Engineer: The target is the Rieske 2Fe-2S domain-containing protein from Sulfuracidifex metallicus.

Target sequence: MSHPKVIKVKGFSVITLEKNDKIYAWYSGCPHKRRPLDEAEIDGDTVICPFHGAVFSLITGDMLKPPQSKTPCEGCKLIRVNLEGEPTFEIDPFPVSLPHRK

Starting minibinder: SPPPGWTPEDVKRDFYNRMMRLYNGASDEARRYVDNIYRRAMAHINRKGYKSAREAYAYVARVLALMEIIIAEIDGQ

Backbone model:
Amino acid sequence: MSHPKVIKVKGFSVITLEKNDKIYAWYSGCPHKRRPLDEAEIDGDTVICPFHGAVFSLITGDMLKPPQSKTPCEGCKLIRVNLEGEPTFEIDPFPVSLPHRK
Amino acid sequence: SPPPGWTPEDVKRDFYNRMMRLYNGASDEARRYVDNIYRRAMAHINRKGYKSAREAYAYVARVLALMEIIIAEIDGQ
Repeated sequence: MSHPKVIKVKGFSVITLEKNDKIYAWYSGCPHKRRPLDEAEIDGDTVICPFHGAVFSLITGDMLKPPQSKTPCEGCKLIRVNLEGEPTFEIDPFPVSLPHRK
Repeated sequence: SPPPGWTPEDVKRDFYNRMMRLYNGASDEARRYVDNIYRRAMAHINRKGYKSAREAYAYVARVLALMEIIIAEIDGQ
């Protein structure tokens, strides 16, 4: 079992979690206001956005605790990254290749 | 949540308008991604036939968020 960590994939920050022989990978940006999660607190299998306290699962990407903000979080889910082969953002129902970051 | 009384068709119209705002502000390289993502997302919405504006709006919000991420990364914003 490995602790979650942030890596660079084509220049994008990606939070990875290895658990039960599976790798879960997520774009390292809070869906609420697209704030970076690179230095966010990790608590078990969750990440805590440091800006408004929203909590997300690193297994499912789902929001477990809403932000403490007057601005609601619409469509509030982490964006999954598939690291098998060429890296992609996974948006239902189609993958999107990660562009090379300048 | 979408504005009260919105239908899935209202969501699709809003999606187009918000997509175009992103597109018009983006570089040629980023525009190719936005265009490709938009067309594939609209094909999905049309095939899915969302009965709820709330569900359609949540999907659209996630797609627009991805477009914004890609534009920011390509264009260095």

Analyst: All structures and binding outcomes here are computed predictions, not measurements.

Engineer: The first variant is Arg62Glu+Leu66Lys, in binder helix 3. Arg62 rests against the target's Gly75 and Lys77, and Leu66 against its Ile79, Phe89, Ile91 and Val96. Would you expect this to loosen the binder's hold?

Analyst: Yes, the predicted hold loosens greatly, with no reliable pose. Burying a charged lysine among hydrophobic residues is a likely cause, though the two mutations aren't separated. The starting design remains the template, our best so far.

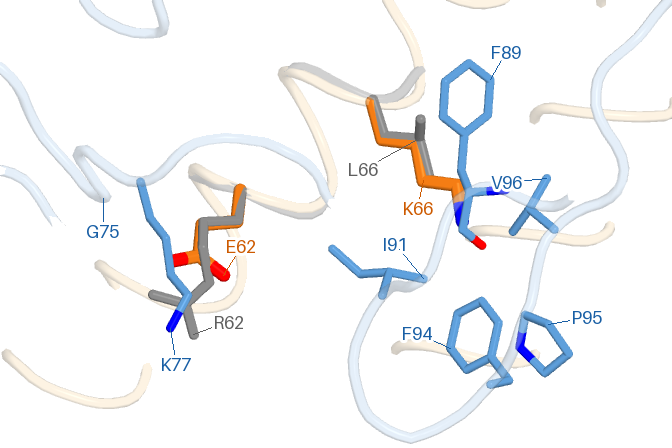
Arg62Glu+Leu66Lys is overlaid on the template's pose near target Lys77, Phe89 and Ile91, with old side chains gray, new ones orange and target residues blue. Throughout, dashed lines are the polar contacts of just the one model drawn; only those that persist from model to model count as bonds in the text.

Engineer: Binder Ile37, in helix 2, touches target Phe94 and Val96, while binder Ile74, in helix 3, touches target Pro99. Describe the change in predicted affinity from Ile37Phe+Ile74Thr.

Analyst: Predicted affinity falls sharply, and no convincing complex forms. Phenylalanine may crowd its site, or threonine may cover the proline poorly. Both are dropped.

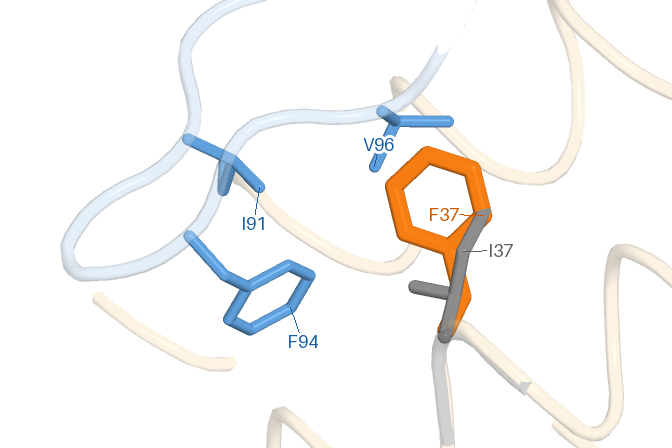
Ile37Phe is overlaid on the template's pose beside target Ile91, Phe94 and Val96.

Engineer: Binder His44, in helix 2, lies against target Pro93. Does His44Leu strengthen or weaken the complex?

Analyst: It weakens the modelled complex. Leucine still meets Pro93, and binder Tyr59 gains target Ile91, but binder Ile37 and Val63 lose target Phe94 and Ile91, respectively. Histidine's flat, polar ring may seat the helix better, and it stays.

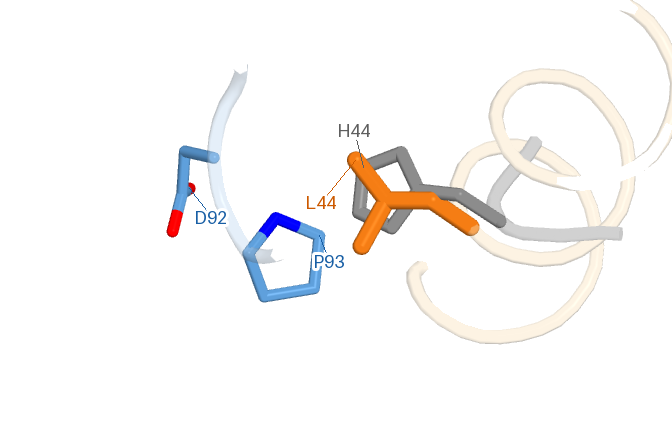
His44Leu is shown with target Asp92 and Pro93.

Engineer: True or false: Arg62His, replacing the arginine beside target Gly75 and Lys77, would boost affinity.

Analyst: True, predicted affinity goes up. Histidine gives up Gly75, keeps Lys77 and adds the target's Ile79 and Ile91. A compact, mostly neutral ring probably suits this hydrophobic edge better than a positive charge next to lysine. This becomes the template.

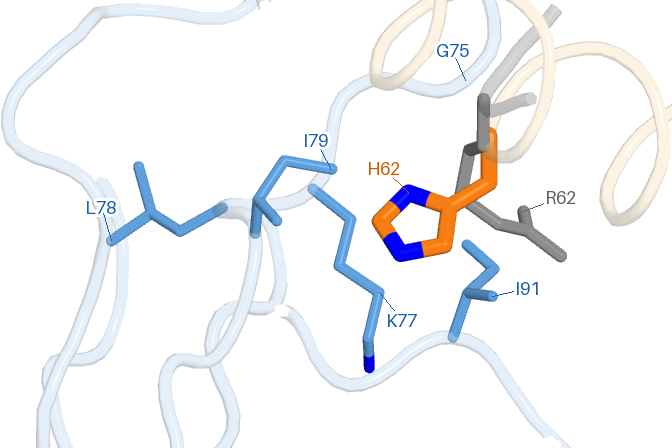
Arg62His is shown among target Gly75, Lys77, Ile79 and Ile91.

Engineer: Binder Tyr33, in helix 2, touches target Val96 and Pro99. Rate Tyr33Trp: helps, hurts, or neutral?

Analyst: Neutral, by prediction. Tryptophan adds target Ser97, and binder Ile70 picks up target Pro99, but either ring seems to cover this loop adequately. The template is unchanged.

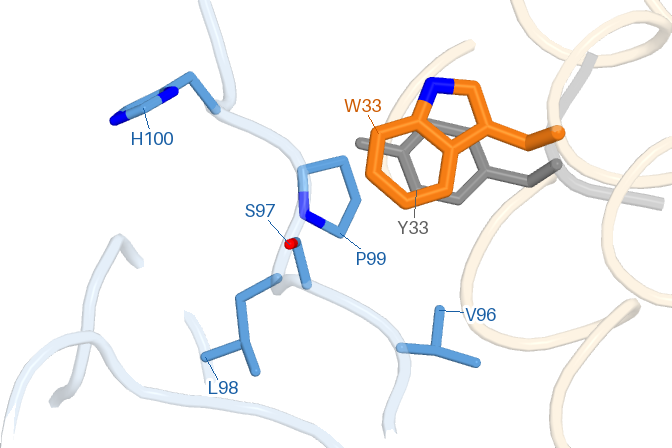
Tyr33Trp is shown along the target loop from Val96 to His100.

Engineer: Binder Arg40, in helix 2, leans on target Phe94 and hydrogen-bonds to the backbone of target Pro95. Binder Val63, in helix 3, touches target Ile91. Is binding preserved, improved, or reduced following Arg40Leu+Val63Glu?

Analyst: Predicted binding is greatly reduced, leaving no dependable pose. A carboxylate against the hydrophobic Ile91 could be costly, though this pair alone cannot assign blame. Neither mutation is kept.

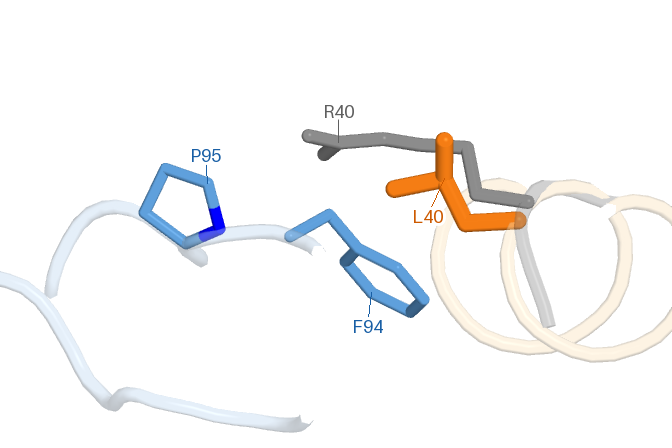
Arg40Leu is overlaid on the template's pose near target Phe94 and Pro95.

Engineer: Tyr33Trp+Ala65Trp changes the tyrosine on target Val96 and Pro99, plus a helix 3 alanine with no steady target contact. Would you expect it to loosen the hold?

Analyst: No, it tightens the predicted hold. Binder Trp65 reaches the target's Tyr27, Gly29, Pro31, Arg34 and Ile79, while Trp33 again adds target Ser97. Nearby, binder Ile69 trades target Arg34 for Phe12, and binder Glu73 loses its polar links to target Tyr27 and Arg101. Since Tyr33Trp alone is neutral, the gain probably comes from Trp65 covering surface that alanine cannot reach. Both enter the template.

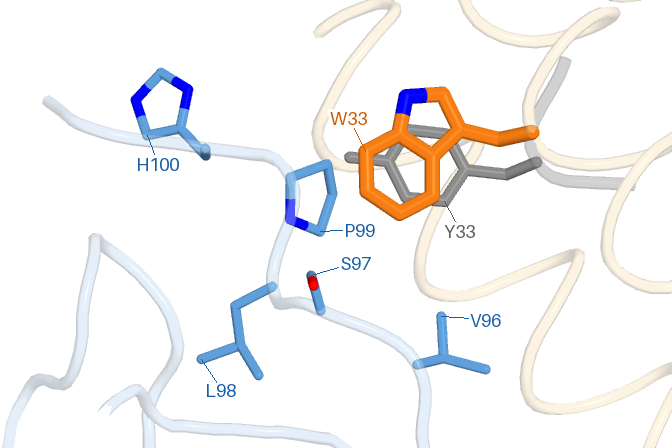
Tyr33Trp is shown with target Val96, Ser97 and Pro99.

Engineer: In binder helix 3, Ala61 touches target Glu74, and Glu73 touches target Phe12. Describe the change in predicted affinity from Ala61Asn+Glu73Gly.

Analyst: Predicted affinity rises. Asn61 stays against Glu74, Gly73 makes a backbone-to-backbone hydrogen bond with target Lys102, and binder Ile69 gains target Phe89. Removing a side chain may let the target's tail approach, but neither mutation is isolated. Both are carried forward.

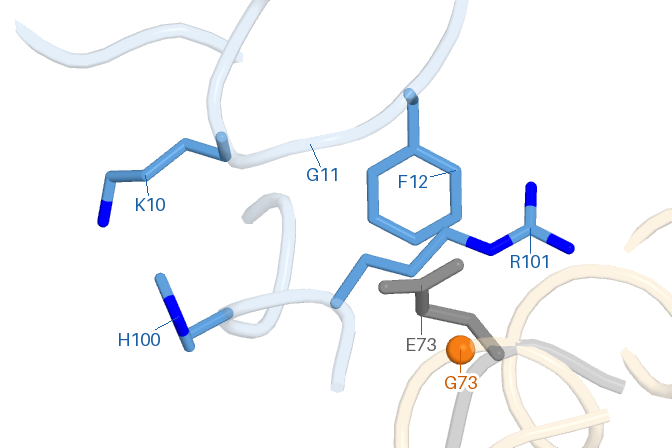
Glu73Gly is shown near target Phe12, His100 and Arg101.

Engineer: Binder Trp33 covers target Val96, Ser97 and Pro99, and binder Asn61 meets target Glu74. Does Trp33Tyr+Asn61Gln strengthen or weaken the complex?

Analyst: It does neither in the prediction. Tyrosine lets go of Ser97, and glutamine keeps Glu74. Both swaps conserve the chemistry, which may be why they matter little. The template stands.

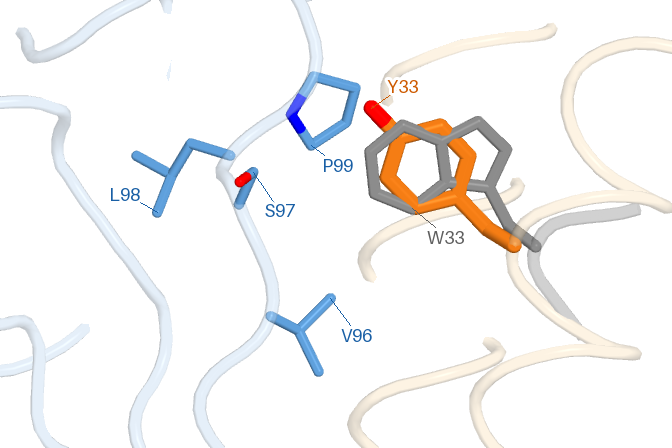
Trp33Tyr is shown beside target Val96, Ser97, Leu98 and Pro99.

Engineer: Binder Arg40 still contacts target Phe94 and the Pro95 backbone. True or false: Arg40Leu alone would boost affinity.

Analyst: False; predicted affinity stays level, and arginine remains. Leucine keeps Phe94 and loses the hydrogen bond at no evident cost. That points to Val63Glu as the damaging half of the earlier pair, although the template has changed since.

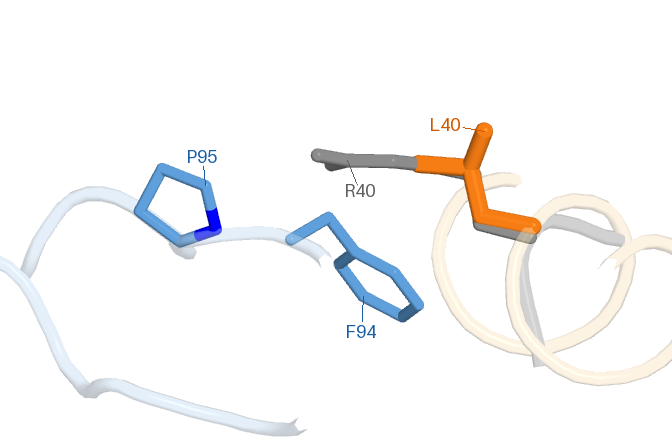
Arg40Leu is shown with target Phe94 and Pro95.

Engineer: Rate Trp33Tyr by itself, replacing the ring on target Val96, Ser97 and Pro99: helps, hurts, or neutral?

Analyst: Neutral for predicted binding. Tyrosine retains Val96 and Pro99, so the Ser97 contact looks dispensable. The template keeps tryptophan.

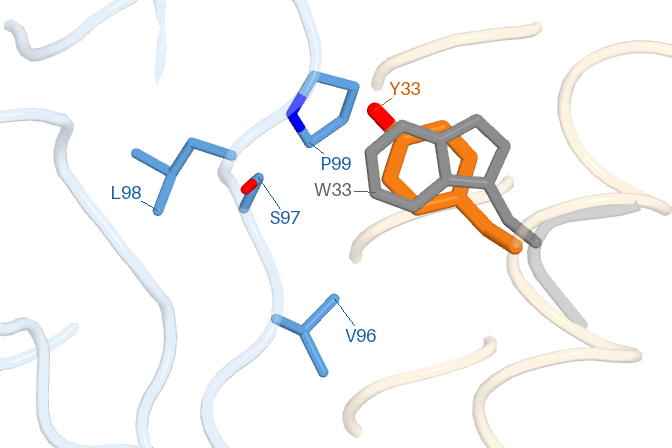
Trp33Tyr is shown along target residues Val96 to Pro99.

Engineer: Arg40Glu reverses the charge of the binder residue on target Phe94 and the Pro95 backbone. Is binding preserved, improved, or reduced?

Analyst: Preserved, as modelled. Glutamate still touches Phe94, though the hydrogen bond goes and binder Ala41 slips off that ring. Arginine, leucine and glutamate all offer carbon atoms to lean on it, so charge seems unimportant here. The mutation isn't adopted.

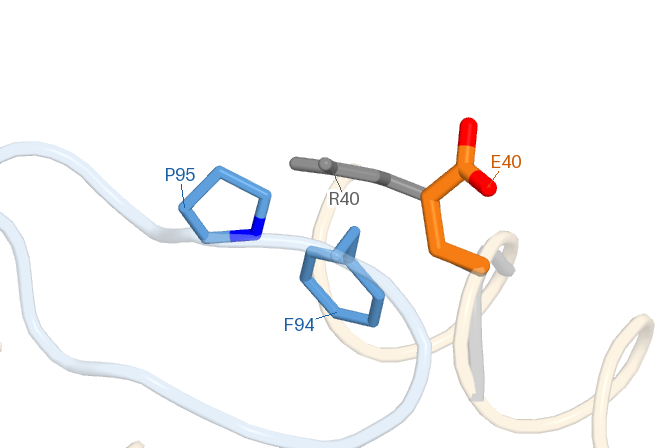
Arg40Glu is shown next to target Phe94 and Pro95.

Engineer: Binder Ile37 touches target Phe94 and Val96, and binder Leu66 sits among target Ile79, Phe89, Ile91 and Val96. Would you expect Ile37Leu+Leu66Val to loosen the hold?

Analyst: No, the predicted hold is unchanged. Both positions lose Val96, while Leu37 gains Ile91. Binder Ala41 and Val63 lose their contacts, and binder Ser1 adds a hydrogen bond to target Glu74. The patch apparently tolerates some reshuffling of aliphatic side chains. The template stays.

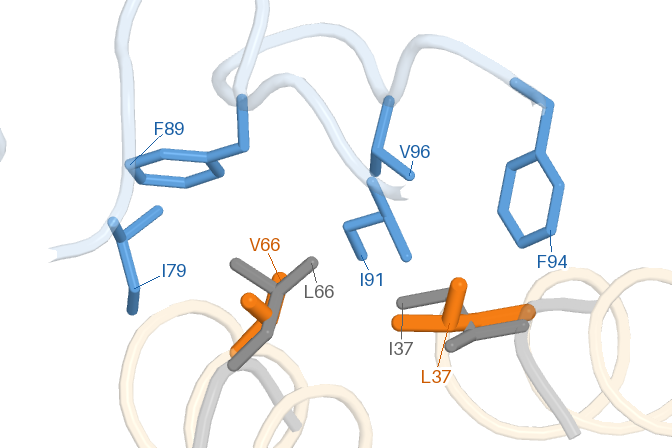
Ile37Leu+Leu66Val is shown against target Ile79, Phe89, Ile91, Phe94 and Val96.

Engineer: Binder Tyr57, in helix 3, rests on target Glu74. Describe the change in predicted affinity from Tyr57Phe.

Analyst: Predicted affinity holds steady. Without its hydroxyl the ring only grazes Glu74, suggesting that this contact contributes little. Tyrosine is retained.

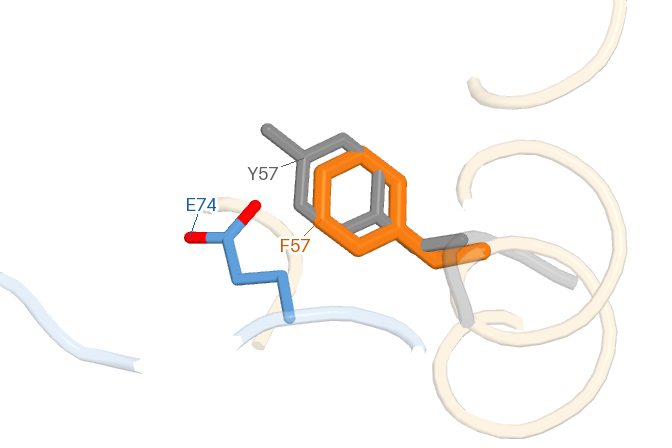
Tyr57Phe is shown beside target Glu74.

Engineer: Binder Ala41, in helix 2, touches target Phe94. Does Ala41Leu strengthen or weaken the complex?

Analyst: It strengthens the predicted complex. Leucine spans target Ile91 and Phe94, plausibly filling a hydrophobic gap. Binder His44 and Ser1 gain hydrogen bonds to target Asp92 and Glu74, respectively. These gains apparently outweigh the binder's lost links from Trp33, Arg40 and Val63 to the target's Val96, Pro95 and Ile91, in that order. Leu41 joins the template.

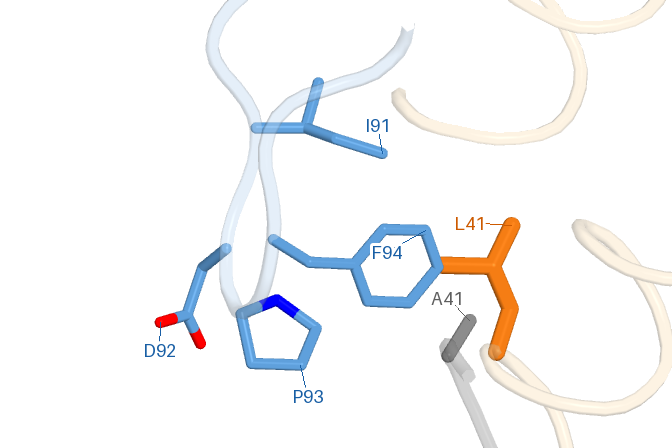
Ala41Leu is shown with target Ile91, Asp92, Pro93 and Phe94.

Engineer: Binder His44 now hydrogen-bonds to target Asp92 as well as touching Pro93. True or false: His44Lys would boost affinity.

Analyst: False; predicted affinity goes down. Lysine keeps Pro93 but loses the bond to Asp92, despite its complementary charge. Leucine also does worse on a template lacking that bond, so the ring's shape probably matters too. Histidine stays.

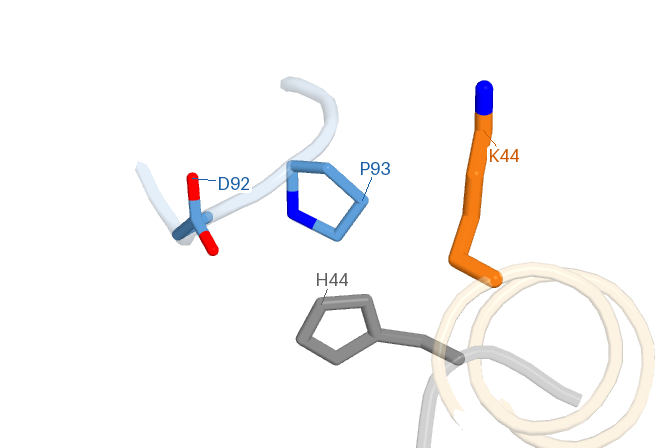
His44Lys is shown near target Asp92 and Pro93.

Engineer: Binder His62 currently touches target Lys77 and Ile79. Rate His62Trp: helps, hurts, or neutral?

Analyst: It hurts predicted binding and is discarded. Tryptophan keeps both partners, reaches target Ile91 and hydrogen-bonds to the Lys77 backbone, so its own contacts don't explain the decline. Its bulk may shift the binder, whose Ile37 loses target Phe94 and whose Ser1 loses a hydrogen bond to target Glu74.

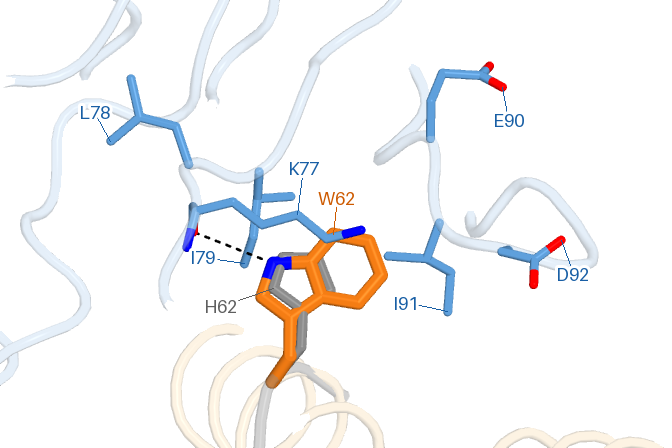
His62Trp is shown among target Lys77, Ile79 and Ile91.

Engineer: Binder His44 engages target Asp92 and Pro93, and binder Leu66 meets target Ile79, Phe89, Ile91 and Val96. Is binding preserved, improved, or reduced following His44Gln+Leu66Phe?

Analyst: Reduced, in the prediction. Gln44 keeps Pro93 but loses the Asp92 bond, Phe66 retains leucine's partners, and binder Trp33 gains target Val96 and Leu98. Losing histidine would fit the other results at position 44, but crowding by phenylalanine can't be excluded. Neither is kept.

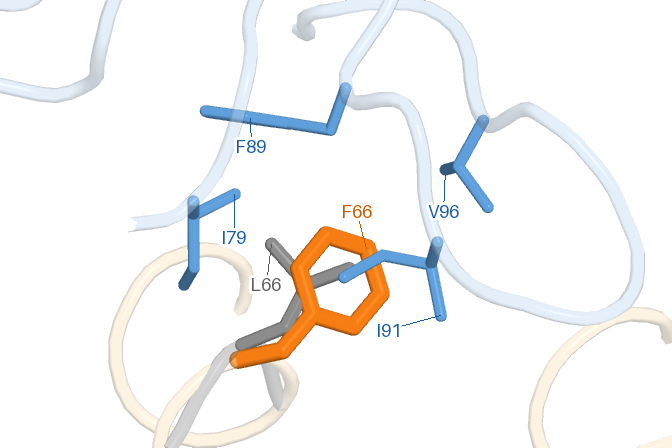
Leu66Phe is shown against target Ile79, Phe89, Ile91 and Val96.

Engineer: Which design is best overall?

Analyst: The template carrying Tyr33Trp+Ala41Leu+Ala61Asn+Arg62His+Ala65Trp+Glu73Gly. Its predicted binding is far better than the starting design's, and its interface is modelled with confidence.

Final sequence: SPPPGWTPEDVKRDFYNRMMRLYNGASDEARRWVDNIYRRLMAHINRKGYKSAREAYAYVNHVLWLMEIIIAGIDGQ

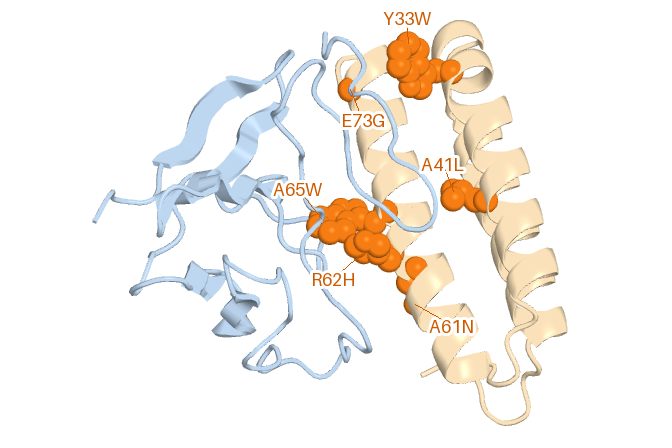
The whole final complex is shown with the target pale blue, the binder pale orange and side chains that differ from the start as orange spheres.

Engineer: What does this target want from a binder?

Analyst: The predictions favor hydrophobic coverage of the target's Ile79, Phe89, Ile91, Phe94 and Val96, supplied by aliphatic side chains at binder positions 37, 41, 66 and 70, with leucine preferred over alanine at 41. They also favor tryptophan at 65, extending the interface toward target Tyr27, Pro31 and Arg34.

At the edges, they favor histidine at binder position 44, beside target Asp92 and Pro93, and at 62, beside target Lys77 and Ile79. Binder Asn61 and Gly73 help as a pair, with the glycine backbone meeting the target's tail. There is more freedom at binder positions 33 and 57, which accept either aromatic tried, and at 40, which accepts either charge or none.

The predictions argue against replacing binder His44 or enlarging His62 to tryptophan, even though the latter adds contacts. They also disfavor Ile37Phe+Ile74Thr and, judging from paired mutations, charged side chains at binder positions 63 and 66, which face the target's hydrophobic patch.